Nanobody design against an ester cyclase

A loop histidine, close to a strand bearing a tryptophan and an aspartate, marks this site on the target, an ester cyclase. The binder is a nanobody, numbered sequentially along its chain rather than by an antibody scheme. All structures and binding outcomes here are predictions, and none are measurements.

Target: MDNGDLEKTYRSYIAVLNDRRLDDLDDFVHDQVVYNGEQWSRDKYRSLLAEDTRKIPDLHYEIQLLIADSTHVSCRLWFDCTPQGEFLGIDVAGRRVSFTEHVFYRFRAGRIEEVWSVIDTDGIRRQLAG

Starting nanobody: QLQLVESGGGLVQAGGSLRLSCTASGRTYRMGWFRQGPGKEREFVALIRVEEGYIYYADSVKGRFTISRDNAKNTLYLQMNSLKSEDTAVYYCAADPYRAEPVPSDYYWGKGTRVTVSS

Computed backbone of the complex, before any changes:
Amino acid sequence: MDNGDLEKTYRSYIAVLNDRRLDDLDDFVHDQVVYNGEQWSRDKYRSLLAEDTRKIPDLHYEIQLLIADSTHVSCRLWFDCTPQGEFLGIDVAGRRVSFTEHVFYRFRAGRIEEVWSVIDTDGIRRQLAG
Amino acid sequence: QLQLVESGGGLVQAGGSLRLSCTASGRTYRMGWFRQGPGKEREFVALIRVEEGYIYYADSVKGRFTISRDNAKNTLYLQMNSLKSEDTAVYYCAADPYRAEPVPSDYYWGKGTRVTVSS
């Protein structure tokens, strides 16, 4: 396995998410993932991503900054979308919001095995207050 | 200043079809349809990301509505089939001439076209 091009692998993973091809996650995610310190199955990871697209039908993952080495990817993701109700404990109620996610991924054998993620929910709250 | 002009709304029986059009006066990176039913908040219907080709639909319209675009005419279409009384709404064309951050702005909106689905 050539792990030297995790940037291409990660861009393919993002395309899968944007295409809603979640059955293809087997190519990118191990059967067990540690997400923010919690152990999840790939099926749980898939189901949470699917729930995000139900709540936010126009969800689109845009890569703004991508840095990769042989084992890790770090990424600034940007979202500009219309959540149809509650999102991350915030009642967005169909308003247009934009926000970032900063995320680190550890890969093993070309697949994600650990994720550290922070979403800018303060940014969402400020937009809704204004 | 981007302007959007919708057409194609009207009265139709349940199970019928309508085709909405929206012509944009300039470049767009995202174009889509939102709708607002009586006493309801505006809700997402469908959107196309013009350069990337990604198309997104609300769950309530998947399989019944098809979004498409004629690039030469700068025109967005919404083909609405198998219409239901719940689809009754004013349909708004929305567009964004900007690609990405840092624009935390609203869409440009058309004036809307009314669709009434009778039972």
């Amino acid at each position: 396995m050539d792990n030297g091009d995790l940037e291409k692998t990660y861009r393919s993973y993002i395309a899968v998410l944007n295409d809603r091809r979640l059955d293809d996650l087997d190519d990118f995610v191990h059967d067990q993932v540690v997400y923010n310190g919690e152990q999840w199955s790939r099926d749980k990871y898939r189901s949470l991503l699917a729930e995000d697209t139900r709540k936010i039908p126009d969800l689109h993952y845009e890569i703004q900054l991508l840095i990769a080495d042989s084992t890790h990817v770090s990424c600034r993701l940007w979202f500009d979308c219309t959540p149809q109700g509650e999102f991350l404990g915030i009642d967005v109620a169909g308003r247009r919001v934009s926000f970032t996610e900063h995320v680190f991924y550890r890969f093993r054998a070309g697949r994600i095995e650990e994720v550290w993620s922070v979403i800018d929910t303060d940014g969402i709250r400020r937009q809704l207050a204004g | 200043q981007l302007q959007l002009v919708e057409s194609g709304g009207g009265l139709v029986q349940a199970g019928g079809s309508l085709r909405l059009s929206c012509t944009a006066s300039g470049r767009t990176y995202r174009m889509g349809w939102f709708r607002q039913g009586p006493g309801k908040e505006r809700e997402f219907v469908a959107l196309i990301r013009v350069e990337e080709g990604y198309i997104y639909y609300a769950d309530s319209v998947k399989g019944r509505f098809t979004i498409s675009r004629d690039n030469a005419k700068n025109t967005l279409y919404l083909q609405m089939n198998s219409l239901k009384s719940e689809d009754t709404a004013v349909y708004y064309c929305a567009a964004d001439p900007y690609r990405a951050e840092p624009v935390p702005s609203d869409y440009y909106w058309g004036k809307g076209t009314r669709v009434t689905v009778s039972s």

In the starting model, binder R49, Y54 and Y56 surround that histidine, target H60. Binder R30 pairs with target D80, and binder D96 with target R96. Each trial changes the parent, meaning the best nanobody so far.

Trial 1 makes Y107R, replacing a tyrosine that rests against target R96. The variant comes out behind in the prediction. The arginine gains a hydrogen bond to target T82 but puts its positive charge beside R96, a likely cost. Binder Y56 also loses its bond to the backbone of target N18.

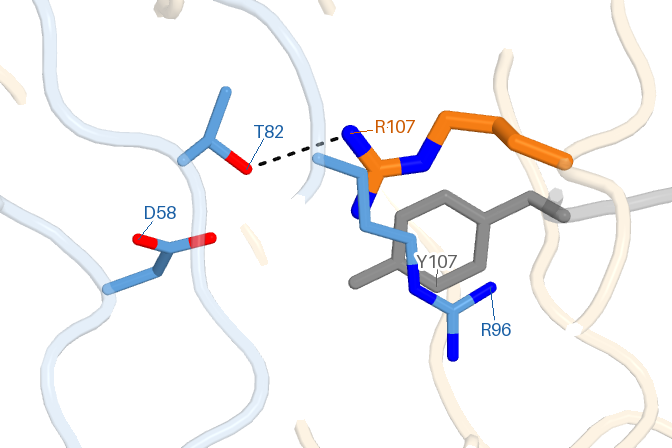
Y107R near target T82 and R96, with the old side chain gray, the new one orange and target residues blue. Dashes in these pictures mark polar contacts in a single prediction; the text follows the consensus of the predictions, so the two can differ.

Trial 2 makes V103S, where the valine has no lasting target contact. The modelled interface improves, and the change is kept. Serine hydrogen-bonds to target D80, which plausibly outweighs the loss of a backbone bond from binder S105 to target R96.

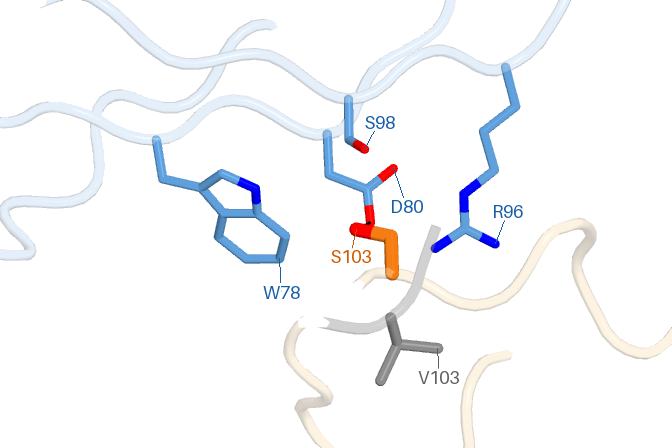
V103S with target W78, D80, R96 and S98.

Trial 3 combines Y56H and R99N. Y56 lies against target R20, D58 and H60, and hydrogen-bonds to H60 and the N18 backbone. Binder R99 touches target W78 and forms a salt bridge with E62. The pair is predicted to impair binding severely. No reliable bound arrangement emerges, so neither change can be singled out.

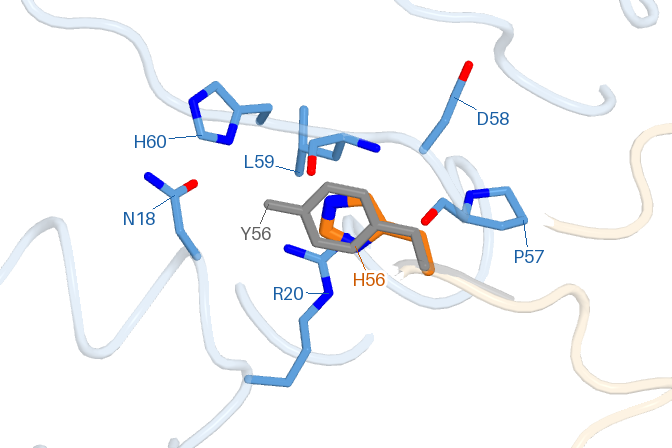
Y56H with target N18, R20, D58 and H60.

Trial 4 pairs Y29N with Y107K. The first tyrosine grazes target E62, and the second leans on target R96. This variant comes out far behind in the prediction, with its placement uncertain. Lysine may repel R96, as suggested for arginine, but Y29N could also contribute.

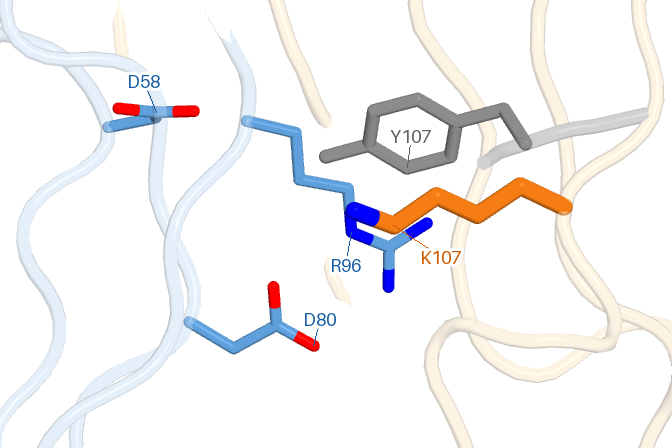
Y107K overlaid on the parent's pose, with target D58, D80 and R96.

Trial 5 makes Y54E, removing a ring that covers target N18, D19 and H60. The modelled interface deteriorates sharply. Glutamate hydrogen-bonds to H60 but loses the ring's packing, and its charge may sit poorly near D19. Binder Y56 and S103 also lose their bonds to target N18 and D80, respectively.

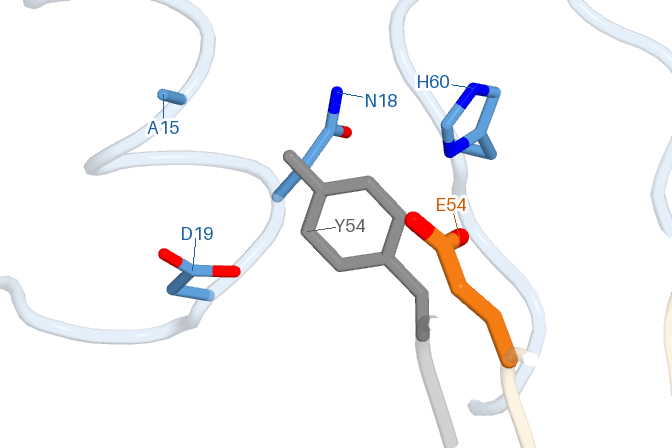
Y54E with target A15, N18, D19 and H60.

Trial 6 joins R49Y and Y56D. Both old residues touch target H60, with Y56 also reaching target N18, R20 and D58. Together the changes are expected to hurt badly. The model cannot place the nanobody convincingly, leaving no new contacts to interpret.

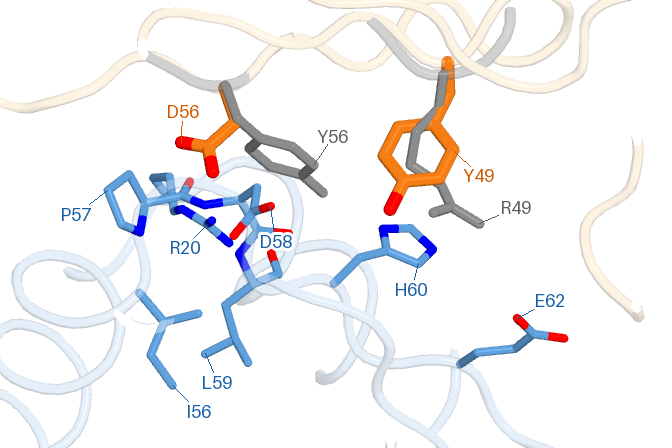
R49Y and Y56D overlaid on the parent's pose, with target R20, D58, H60 and E62.

Trial 7 makes Y54S and Y56W, changing both tyrosines that meet target N18 and H60. The prediction puts it far behind the parent. Serine finds no stable partner, while tryptophan lies against target D58 and H60 without the tyrosine's hydrogen bonds. Lost packing and lost bonds probably both matter, despite new contacts elsewhere with target W78 and S98.

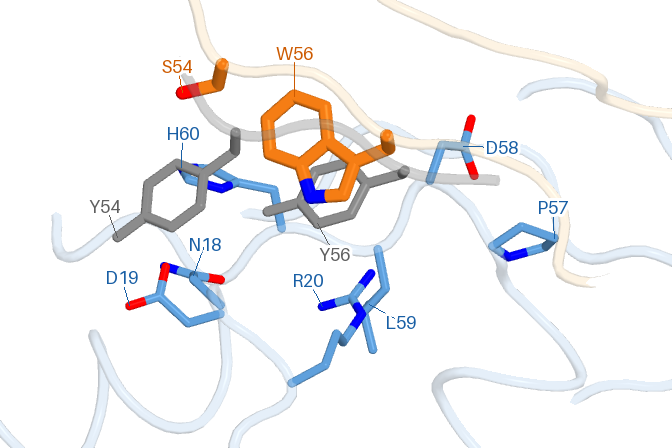
Y54S and Y56W with target N18, D19, D58 and H60.

Trial 8 makes Y56D alone, replacing the ring that bonds to target N18 and H60. It is predicted to impair binding greatly, and no dependable complex forms. This change is thus enough to explain trial 6. Aspartate is probably too short to span the tyrosine's contacts, and would bring negative charge near target D58.

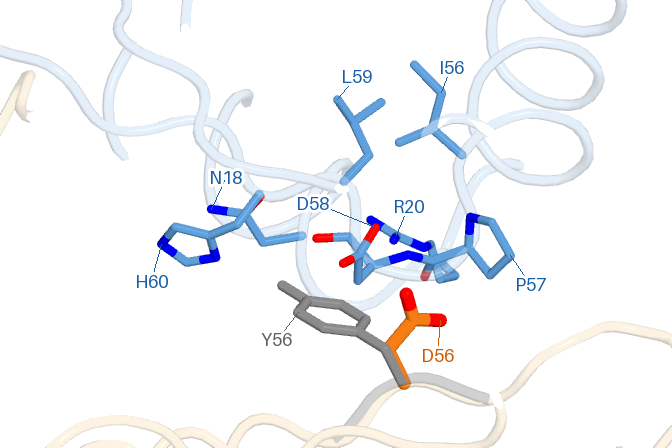
Y56D overlaid on the parent's pose, with target N18, R20, D58 and H60.

Trial 9 combines R30K and R49Y. R30 forms a salt bridge with target D80 and bonds to its backbone, while R49 rests on target H60. The variant comes out ahead in the prediction and becomes the parent. Lysine keeps both polar links to D80, and tyrosine keeps the H60 contact. A ring may suit the histidine better, but the contacts do not show which change helps.

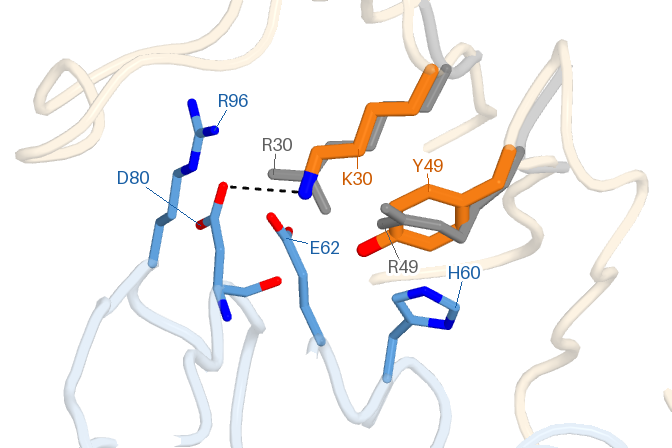
R30K and R49Y with target H60, E62, D80 and R96.

Trial 10 makes K30Y and D96T, replacing the salt-bridge partners of target D80 and R96. The modelled interface deteriorates greatly, and the binding geometry becomes uncertain. Two neutral side chains cannot match those neighbouring opposite charges, a likely cause, although their separate effects are unknown.

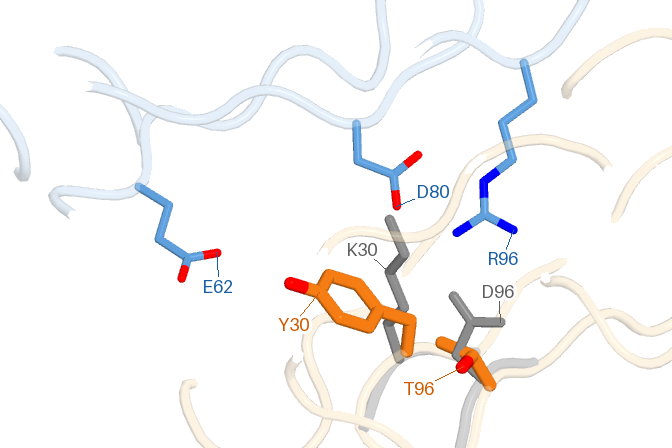
K30Y and D96T overlaid on the parent's pose, with target E62, D80 and R96.

Trial 11 makes P102Y at a proline with no regular target partner. The prediction is about level, so the parent stays. Tyrosine only brushes target W78. Any gain may be offset as binder R99 leaves W78 and binder E101 loses its links to target Q64 and R76.

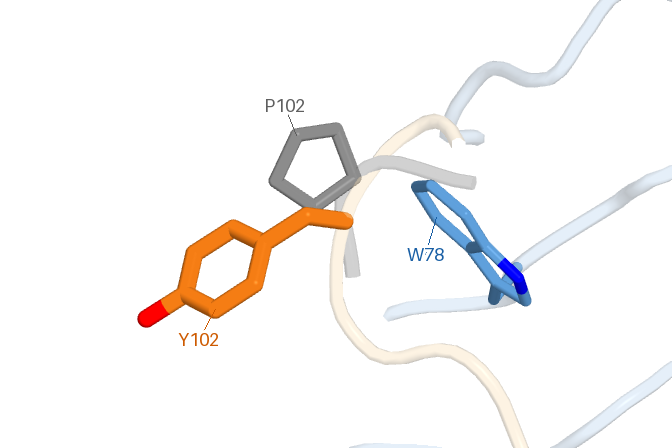
P102Y with target W78.

Trial 12 makes R99K. The arginine lies along target E62, Q64 and W78, forming a salt bridge with E62. Predicted binding is essentially unchanged, and arginine is retained. Lysine keeps only the E62 interaction, suggesting that the charge pair matters more than the extra packing.

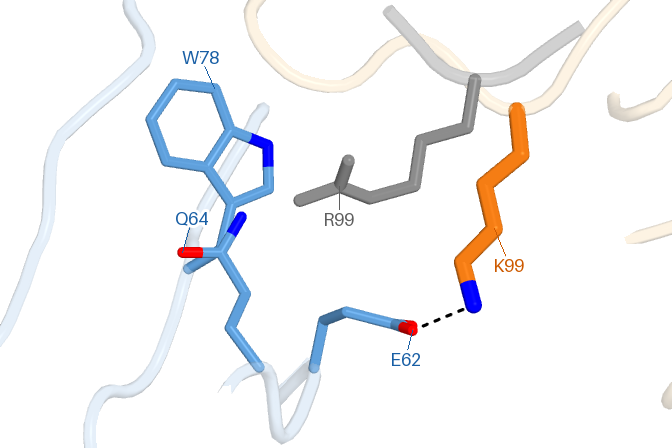
R99K with target E62, Q64 and W78.

Trial 13 pairs S105D with Y107D, where serine skims target R96 and tyrosine sits against it. The changes are expected to hurt. Although acids might seem suited to an arginine, neither forms a salt bridge: D105 has no consistent contact and D107 hardly reaches R96. Losing the ring may be the cost, along with hydrogen bonds lost elsewhere to target Q64 and D80.

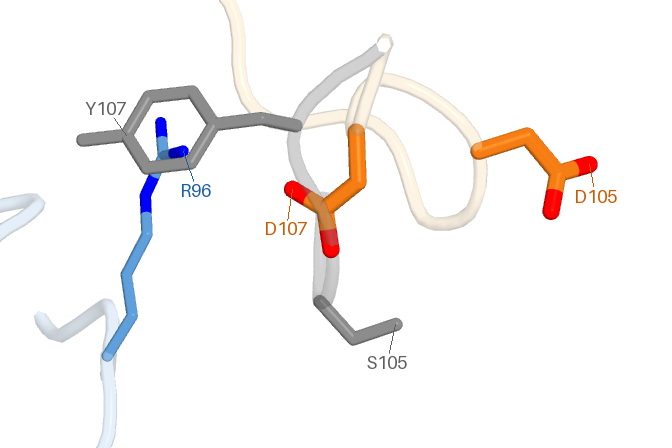
S105D and Y107D with target R96, the parent overlaid on the variant's pose.

Trial 14 makes R99F and Y107Q. R99 contacts target E62, Q64 and W78, and Y107 contacts target R96. The variant falls far behind in the prediction. Glutamine still touches R96 and adds a hydrogen bond, whereas phenylalanine holds no target contact. The missing E62 salt bridge is a plausible cause, but it is not isolated, and binder S103 and D106 lose hydrogen bonds too.

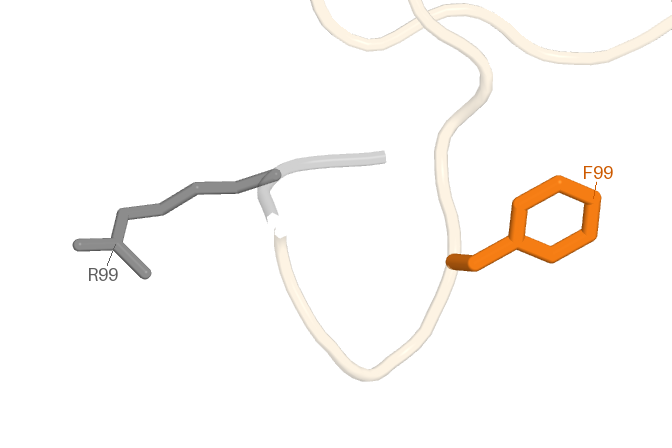
R99F with the parent overlaid on the variant's pose and no target residue near enough to draw.

Trial 15 combines Y56Q and S105F. Y56 spans target N18, R20, D58 and H60, while S105 lightly touches target R96. The pair is predicted to impair binding heavily, and yields no trustworthy placement. This fits the other replacements of Y56, though the bulky phenylalanine may add to the damage.

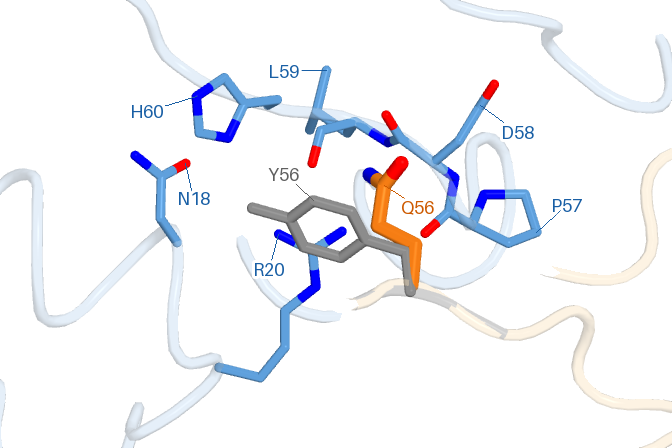
Y56Q overlaid on the parent's pose, with target N18, R20, D58 and H60.

Trial 16 makes E52S and D106E. E52 has no persistent target contact, and D106 bonds through its backbone to target R96. The modelled interface improves, and both changes are kept. Serine remains unengaged and glutamate only grazes R96, so the contacts do not explain the gain.

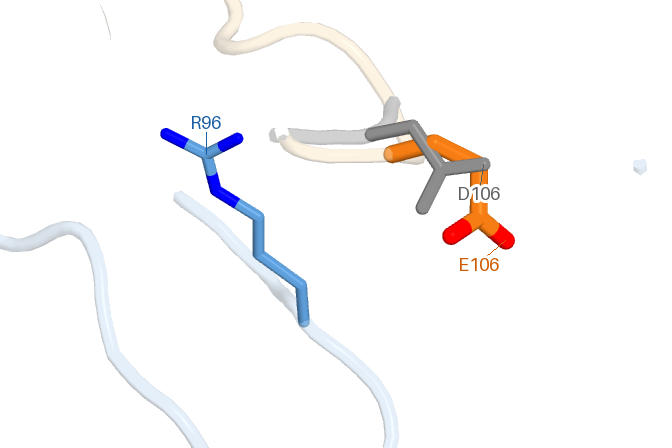
D106E with target R96.

The best design carries R30K, R49Y, E52S, V103S and D106E. It comes out far ahead of the start in the prediction, with a confidently modelled interface.

Final nanobody: QLQLVESGGGLVQAGGSLRLSCTASGRTYKMGWFRQGPGKEREFVALIYVESGYIYYADSVKGRFTISRDNAKNTLYLQMNSLKSEDTAVYYCAADPYRAEPSPSEYYWGKGTRVTVSS

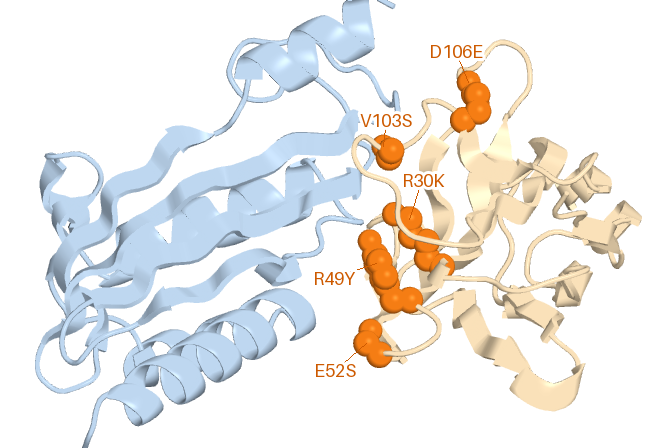
The final complex, with the target pale blue, the binder pale orange and side chains that differ from the start as orange spheres.

Around target H60, the predictions favor aromatic side chains on the binder. Tyrosine at 56 supplies both packing and hydrogen bonds, and every variant replacing it falls far behind. Tyrosine at 54 covers target N18 and H60, and another fits at 49. Binder F34 and F44, never varied, add packing against target T82 and against P57 and D58, respectively.

Elsewhere, the predictions favor matched charges and polar partners: lysine or arginine at binder 30 for target D80, either one at binder 99 for target E62, and aspartate at binder 96 for target R96. A small hydroxyl at binder 103 reaches target D80 and S98, while the unvaried binder E101 links to target Q64 and R76. Tyrosine remains the preferred residue at binder 107, against target R96. The models argue against acids at binder 54 or 56, a charge of either sign at 107, and removing the salt bridges at 30, 96 and 99, though several of these lessons rest on paired changes.